Mutating a nanobody against a bacterial DUF1232 domain-containing protein

The starting design was a nanobody modelled against helices and loops of a bacterial DUF1232 domain-containing protein. All structures and binding effects here are predictions, and experiments might show otherwise.

Target: MEKTLQKFYDLLPESLRSVAARHSQSLDSATADYLRDELKAYRKQAAAESLKNNCIDIELVDRMIETLKRLLSDFNRFNDAEKMVISAATRYFLDSEDAQLDFSDRFGFDDDLAVLNAALLAIGKEDMIVVRA

Starting nanobody: QVQLQESGGGLVQPGGSLRLSCAASGFTDNYYVDSWVRQAPGEGREWVSSIVAINGRTYYADSVKGRFTIARDNVKNTLYLLMDSLKSDDTAVYYCARQHVLRPSIESWGQGTQVTVSS

Folding the sequences together gives this model.
Amino acid sequence: MEKTLQKFYDLLPESLRSVAARHSQSLDSATADYLRDELKAYRKQAAAESLKNNCIDIELVDRMIETLKRLLSDFNRFNDAEKMVISAATRYFLDSEDAQLDFSDRFGFDDDLAVLNAALLAIGKEDMIVVRA
Amino acid sequence: QVQLQESGGGLVQPGGSLRLSCAASGFTDNYYVDSWVRQAPGEGREWVSSIVAINGRTYYADSVKGRFTIARDNVKNTLYLLMDSLKSDDTAVYYCARQHVLRPSIESWGQGTQVTVSS
Repeated sequence: MEKTLQKFYDLLPESLRSVAARHSQSLDSATADYLRDELKAYRKQAAAESLKNNCIDIELVDRMIETLKRLLSDFNRFNDAEKMVISAATRYFLDSEDAQLDFSDRFGFDDDLAVLNAALLAIGKEDMIVVRA
Repeated sequence: QVQLQESGGGLVQPGGSLRLSCAASGFTDNYYVDSWVRQAPGEGREWVSSIVAINGRTYYADSVKGRFTIARDNVKNTLYLLMDSLKSDDTAVYYCARQHVLRPSIESWGQGTQVTVSS
């Protein structure tokens, strides 16, 4: 297995590895543009839901989205394996049902955060690690 | 599991200095961020400073930049906040917190230490 992908999966809890592997897809310019548009739509949706549900940590959501958008905007600086890791983190974040339990408590985004931070570590972006404020 | 205990708070005159300590005990890997967070009476929590364990990078709230310094002693497993040029608005209970970056449900908070800046 490629070294960057192996590091990414090793940093994940075992329960998340198969889903993350399914999302570890190639990333080209058109796909990066598509995923950025999906993140923009997701932010609008989360913001609207946060007006109705004070359990949503909208500041954390914003931090994760901005981090993913930055990686996607700079995707040409990454090799193919790193692009697959970025794709996995982005698709995992977006692969949520609108009715999923993200809104149930302040830890509803724990899995998304774990996947994103594992991805950042695997691609050498320790300076971009996301935490709750 | 990590247990955190702050110390070093007290009463100080404006312009004075204090050093806060946060002793950590229990399991620790290097995938965490340590932070200082403060809370004045009747107010919400205000993030003050953070240090990332894996690369030592530090971050400060604008209200404390140039006056406060966060540091870690990895041998003693102790977090510090060096506070200089203290002002009355720095009066608060100061908490240390550790957040795991790969298992975000794992977070620990100390019980807090009171800092009072009074003329």

Residues are numbered sequentially along each chain, not by an antibody scheme. In the binder's CDR3 loop, Leu102 nestled among target Leu11, Asn117, Ala118 and Leu121, with Val101 and Pro104 packing nearby and Gln99 hydrogen-bonded to the backbone of target Arg132. CDR1 contributed Tyr31 and Val33. In CDR2, Ile54 lay against target Glu126, and Arg57 formed a salt bridge with target Asp127. Each mutant was made from the best design so far, the incumbent.

(1) Arg103 to Leu changed a CDR3 residue with no stable target contact. After this mutation, the binder was predicted to hold the target far more loosely than the incumbent, which stayed. Leu103 only grazed target Pro13. Binder Asn55 gained packing on target Glu126, but Pro104 lost target Ala114, suggesting that the loop had been disturbed.

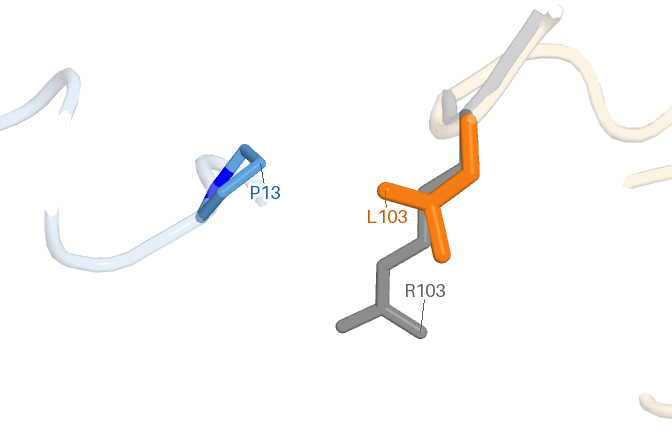
Arg103 to Leu, with the old side chain in gray, the new one in orange and target Pro13 in blue. These views use one predicted model apiece and draw its polar contacts as dashes; only those that persist from model to model count as bonds in the text.

(2) Val101 to Ser and Ser105 to Arg came together. Val101 had rested on target Ile129 and made a backbone hydrogen bond to Asn117, while Ser105 had brushed target Asp110. As a result, predicted affinity fell, and the pair was dropped. Ser101 kept the hydrogen bond but lost Ile129, and Arg105 and Pro104 both packed against Asp110. The missing nonpolar contact may have outweighed those gains.

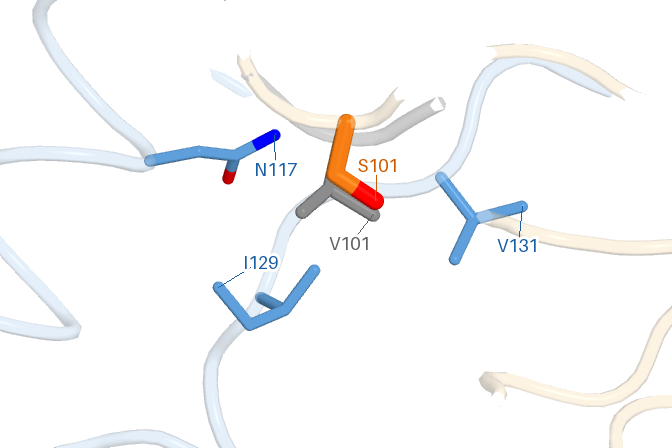
Val101 to Ser, with target Asn117, Ile129 and Val131.

(3) His100 to Asp, Arg103 to Tyr and Ser105 to Gly altered residues whose only contact was Ser105's light touch on target Asp110. This mutant's computed binding was diminished, and the incumbent stayed. Tyr103 lay against target Pro13, but binder Leu102 lost target Asn117, perhaps a poor exchange.

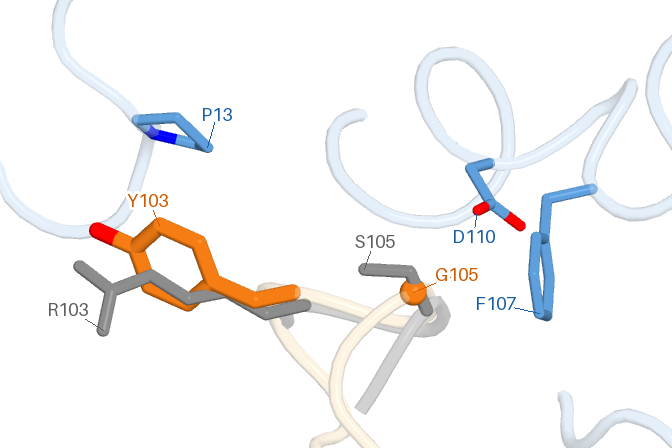
Ser105 to Gly and Arg103 to Tyr, with target Pro13, Phe107 and Asp110.

(4) Val101 to Pro replaced the residue contacting target Asn117 and Ile129. The predicted consequence was that binding worsened, so valine stayed. Proline kept the backbone hydrogen bond and packed against Asn117, and binder Pro104 gained target Asp110. Like serine, however, proline lost Ile129, which suggests that this contact mattered.

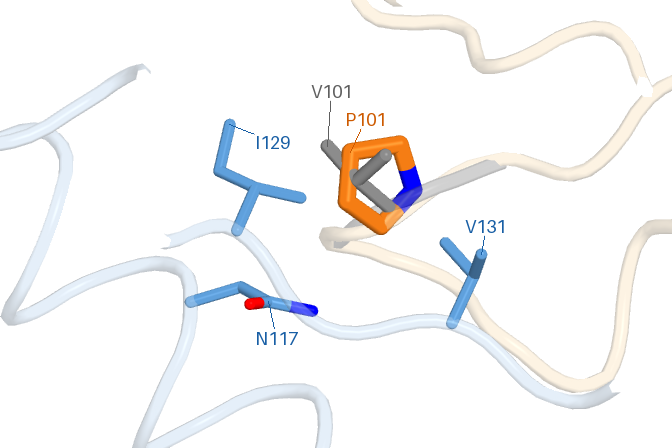
Val101 to Pro, with target Asn117, Ile129 and Val131.

(5) Tyr31 to Phe accompanied Glu107 to Gly. Tyr31 had covered target Leu11 and Leu121, and binder Glu107 had grazed target Phe107. Modelled binding showed a large regression from the incumbent, which stayed. Phe31 kept only Leu121, and Gly107 had no lasting contact. Losing the hydroxyl may have shifted the ring, though either mutation could have been responsible.

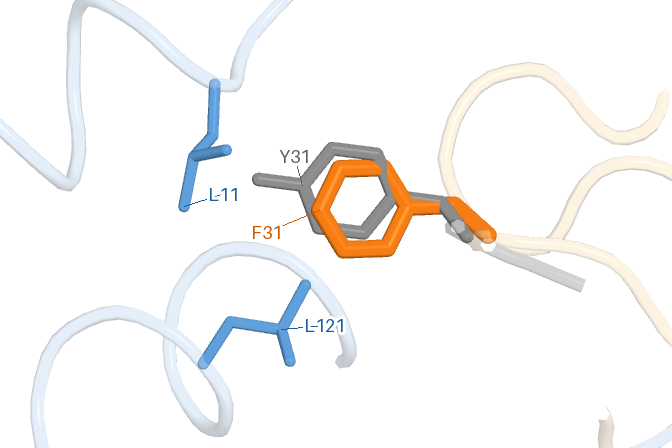
Tyr31 to Phe, with target Leu11 and Leu121.

(6) Tyr59 to Leu, Leu102 to Asp and Ser105 to Asp were combined. Leu102 had sat among target Leu11, Asn117, Ala118 and Leu121, while Tyr59 and Ser105 had skimmed target Asp127 and Asp110, respectively. The variant was expected to bind worse and was dropped. Asp102 kept only Leu11 and Ala118, Leu59 grazed target Val131, and Asp105 had no stable partner. Binder Arg57 gained target Met128 and Ile129, while Pro104 lost target Leu113 and Ala114. A carboxylate, costly to strip of water, probably suited this largely nonpolar patch poorly.

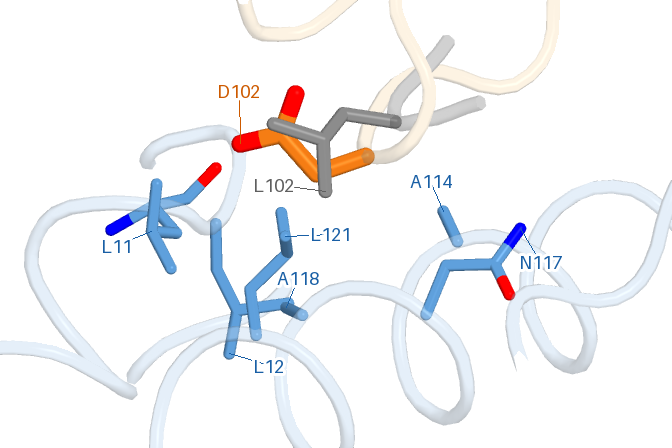
Leu102 to Asp, with target Leu11, Asn117, Ala118 and Leu121.

(7) His100 to Asp, Val101 to Ile and Ser105 to Gly all lay in CDR3. His100 had lacked a stable partner, Val101 had held target Asn117 and Ile129, and Ser105 had brushed target Asp110. After these mutations, the binder was predicted to hold on more tightly and became the incumbent. Those contacts persisted, and binder Pro104 gained Asp110. The larger isoleucine may have fitted Ile129 more fully, but its contribution was not isolated.

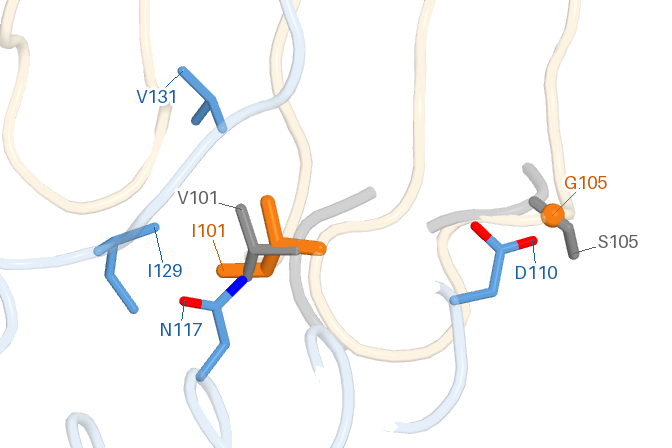
Val101 to Ile and Ser105 to Gly, with target Asp110, Asn117, Ile129 and Val131.

(8) Tyr31 to Trp enlarged the ring lying on target Leu11 and Leu121. As a result, much predicted affinity was lost, and tyrosine stayed. Like phenylalanine, tryptophan kept only Leu121, so aromatic character alone seemed insufficient here.

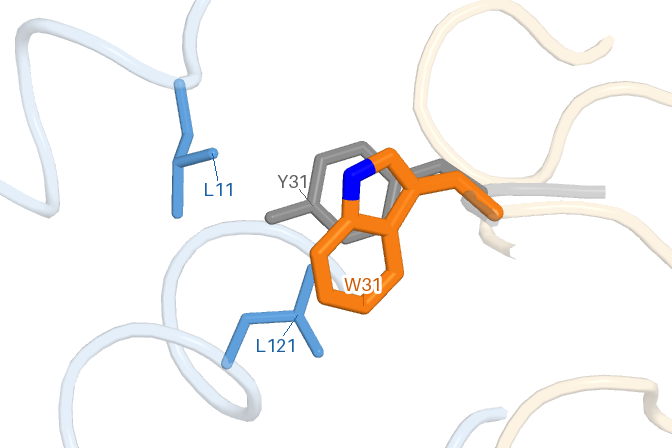
Tyr31 to Trp, with target Leu11 and Leu121.

(9) Asn55 to Val changed a CDR2 residue that now lay against target Glu126 and hydrogen-bonded to its backbone. The mutant's computed binding was diminished, and asparagine stayed. Valine, whose side chain cannot hydrogen-bond, kept only the packing, which likely explains the decline.

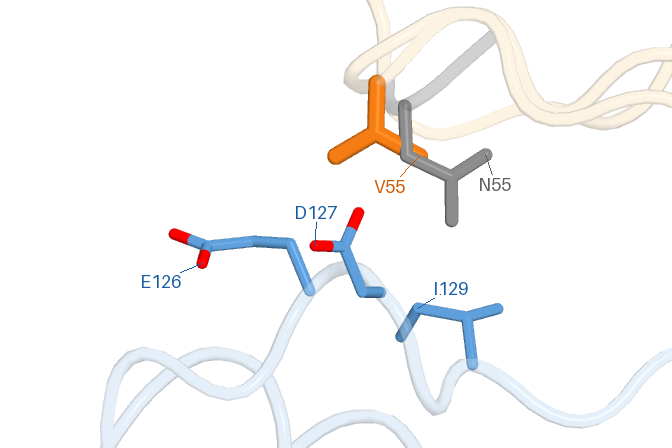
Asn55 to Val, with target Glu126, Asp127 and Ile129.

(10) Asn55 to Gly, Gln99 to Arg and Glu107 to Tyr came together. Asn55 had bonded to target Glu126, while the other two had only skimmed target Arg132 and Phe107, respectively. The predicted consequence was weaker binding, and the incumbent stayed. Gly55 and Tyr107 made no stable contact, and Arg99 sat near Arg132. Binder Ile54 gained target Leu121 and Tyr59 bonded to the backbone of target Ile129, but Leu102 lost target Asn117. The missing Glu126 bond and repulsion between the arginines were plausible costs.

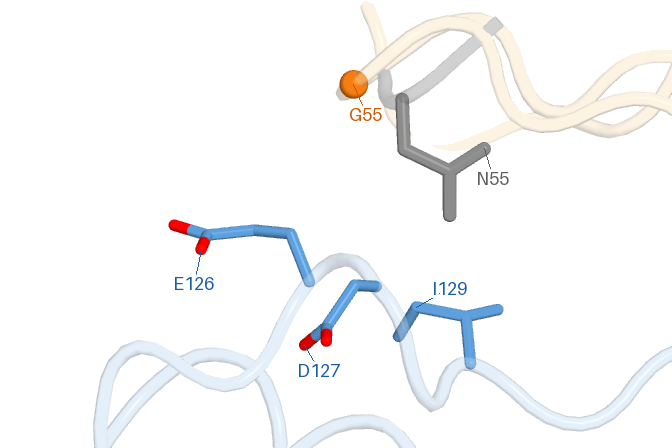
Asn55 to Gly, with target Glu126, Asp127 and Ile129.

(11) Asn55 to Val, Gly105 to Pro and Glu107 to Tyr replaced the partner of target Glu126 and residues grazing target Asp110 and Phe107. Modelled binding regressed sharply from the incumbent, which stayed. Val55 again lost the hydrogen bond, Pro105 pressed against Asp110, and Tyr107 brushed target Arg132. The drop exceeded that for Val55 alone, implicating the rigid proline, the tyrosine or both.

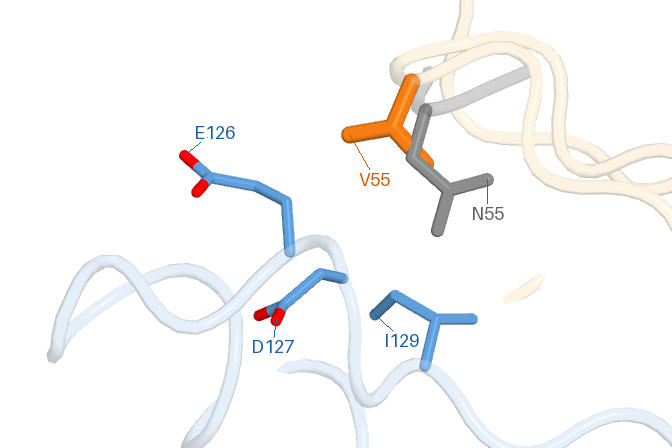
Asn55 to Val, with target Glu126, Asp127 and Ile129.

(12) Val52 to Ile and Arg57 to Lys were conservative CDR2 mutations. Val52 had rested on target Ile129, and Arg57 by now only grazed target Asp127. The variant was expected to bind better and became the incumbent. Ile52 reached both Ile129 and target Val131, which binder Tyr59 gave up, and Lys57 hydrogen-bonded to the backbone of Asp127. The wider nonpolar reach, the new bond or both may have helped.

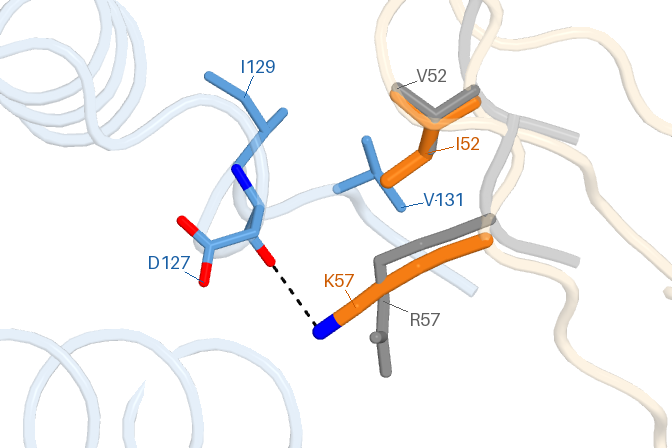
Val52 to Ile and Arg57 to Lys, with target Asp127, Ile129 and Val131.

(13) Ile101 to Val, Gly105 to Glu and Glu107 to Tyr were combined. Ile101 had held target Asn117 and Ile129, Gly105 had skimmed target Asp110, and Glu107 had lacked a stable partner. Afterwards, the binder was predicted to hold on far more loosely, and the incumbent stayed. Val101 kept both partners, Tyr107 grazed target Arg132, and Glu105 brought negative charge close to Asp110. Repulsion there probably contributed.

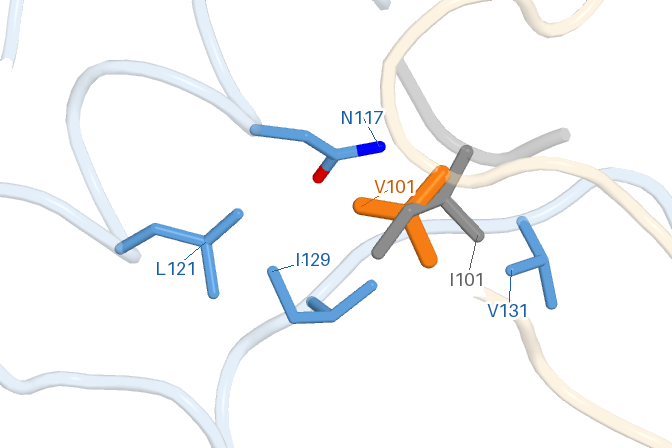
Ile101 to Val, with target Asn117, Leu121, Ile129 and Val131.

(14) Val33 to Ile, Ile101 to Asn and Pro104 to Phe altered packing residues. On the target, Val33 had touched Val131, Ile101 had held Asn117 and Ile129, and Pro104 had covered Leu113 and Ala114. As a result, predicted affinity fell steeply, and the mutant was dropped. It could not be placed reliably on the target, so no contacts explain the result.

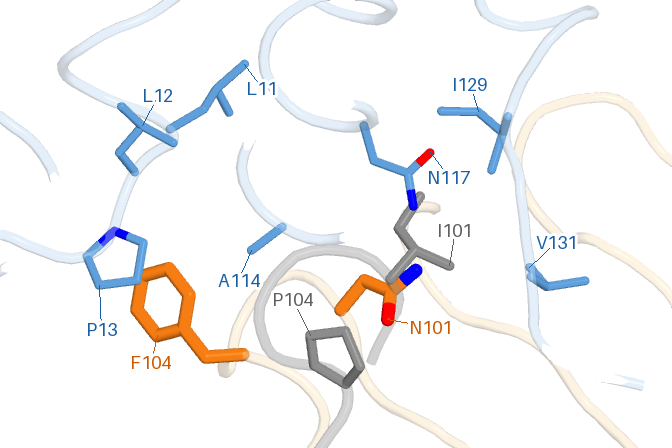
Pro104 to Phe and Ile101 to Asn, laid onto the earlier design's pose, with target Leu11, Pro13, Ala114, Asn117 and Ile129.

(15) Gln99 to Glu changed a CDR3 residue that lightly touched target Arg132. The mutant's computed binding was enhanced, and it became the incumbent. Glu99 still only brushed Arg132, so the contacts do not explain the gain. Longer-range attraction between opposite charges is plausible and would fit the decline with Arg99 in mutant 10.

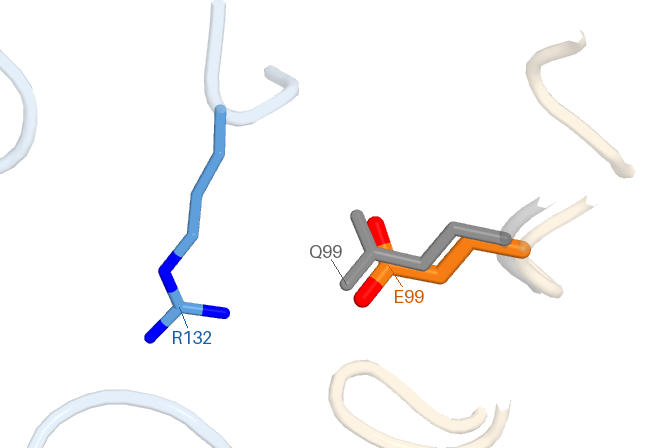
Gln99 to Glu, with target Arg132.

(16) Tyr31 to Arg, Asn55 to Arg and Arg103 to Gly came together. In this incumbent, Tyr31 rested only on target Leu121, and Asn55 bonded to target Glu126 and touched Asp127. Arg103 now hydrogen-bonded to the backbone of target Leu11 and lay against Pro13. The predicted consequence was far weaker binding, and the incumbent stayed. No trustworthy pose emerged, so blaming the removal of those contacts remains a guess.

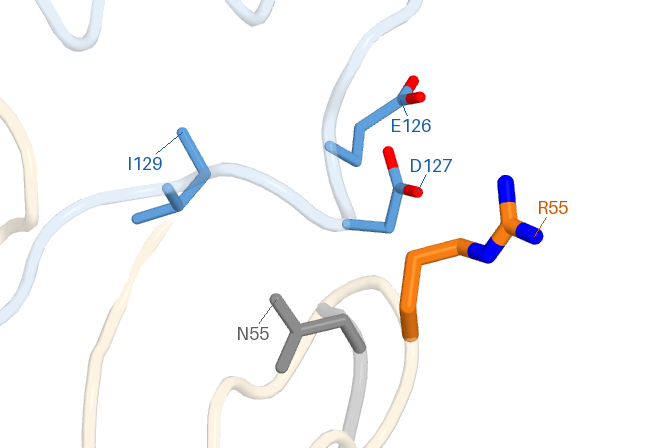
Asn55 to Arg, with target Glu126, Asp127 and Ile129.

The best design overall was mutant 15, which had a confidently modelled interface and was predicted to bind far better than the start. It carried Val52 to Ile, Arg57 to Lys, Gln99 to Glu, His100 to Asp, Val101 to Ile and Ser105 to Gly.

Final nanobody: QVQLQESGGGLVQPGGSLRLSCAASGFTDNYYVDSWVRQAPGEGREWVSSIIAINGKTYYADSVKGRFTIARDNVKNTLYLLMDSLKSDDTAVYYCAREDILRPGIESWGQGTQVTVSS

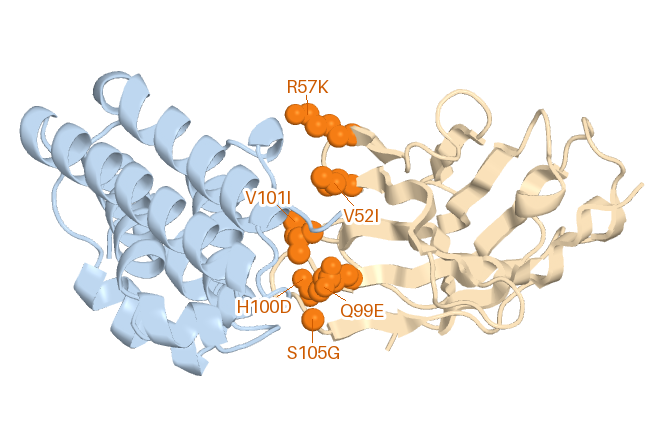
The final complex, with the target in pale blue, the binder in pale orange and side chains that differ from the start as orange spheres.

Against this target, the predictions favor a nonpolar core. Binder Leu102 sits against target Leu11, Ala118 and Leu121, Pro104 against target Leu113 and Ala114, and Val33, Ile52 and Ile101 over target Ile129 and Val131. Beside target Leu121, they favor Tyr31 over the replacements tried.

Around that core, they favor polar binder residues that reach the target's backbone: Asn55 to Glu126, Lys57 to Asp127 and Arg103 to Leu11. They also favor an acid at binder position 99, near target Arg132. They argue against giving up the Ile129 packing or the Asn55 hydrogen bond. Less firmly, because these mutations came in groups, they argue against an acid at binder position 102, replacing binder Glu107, and placing like charges beside target Asp110 or Arg132.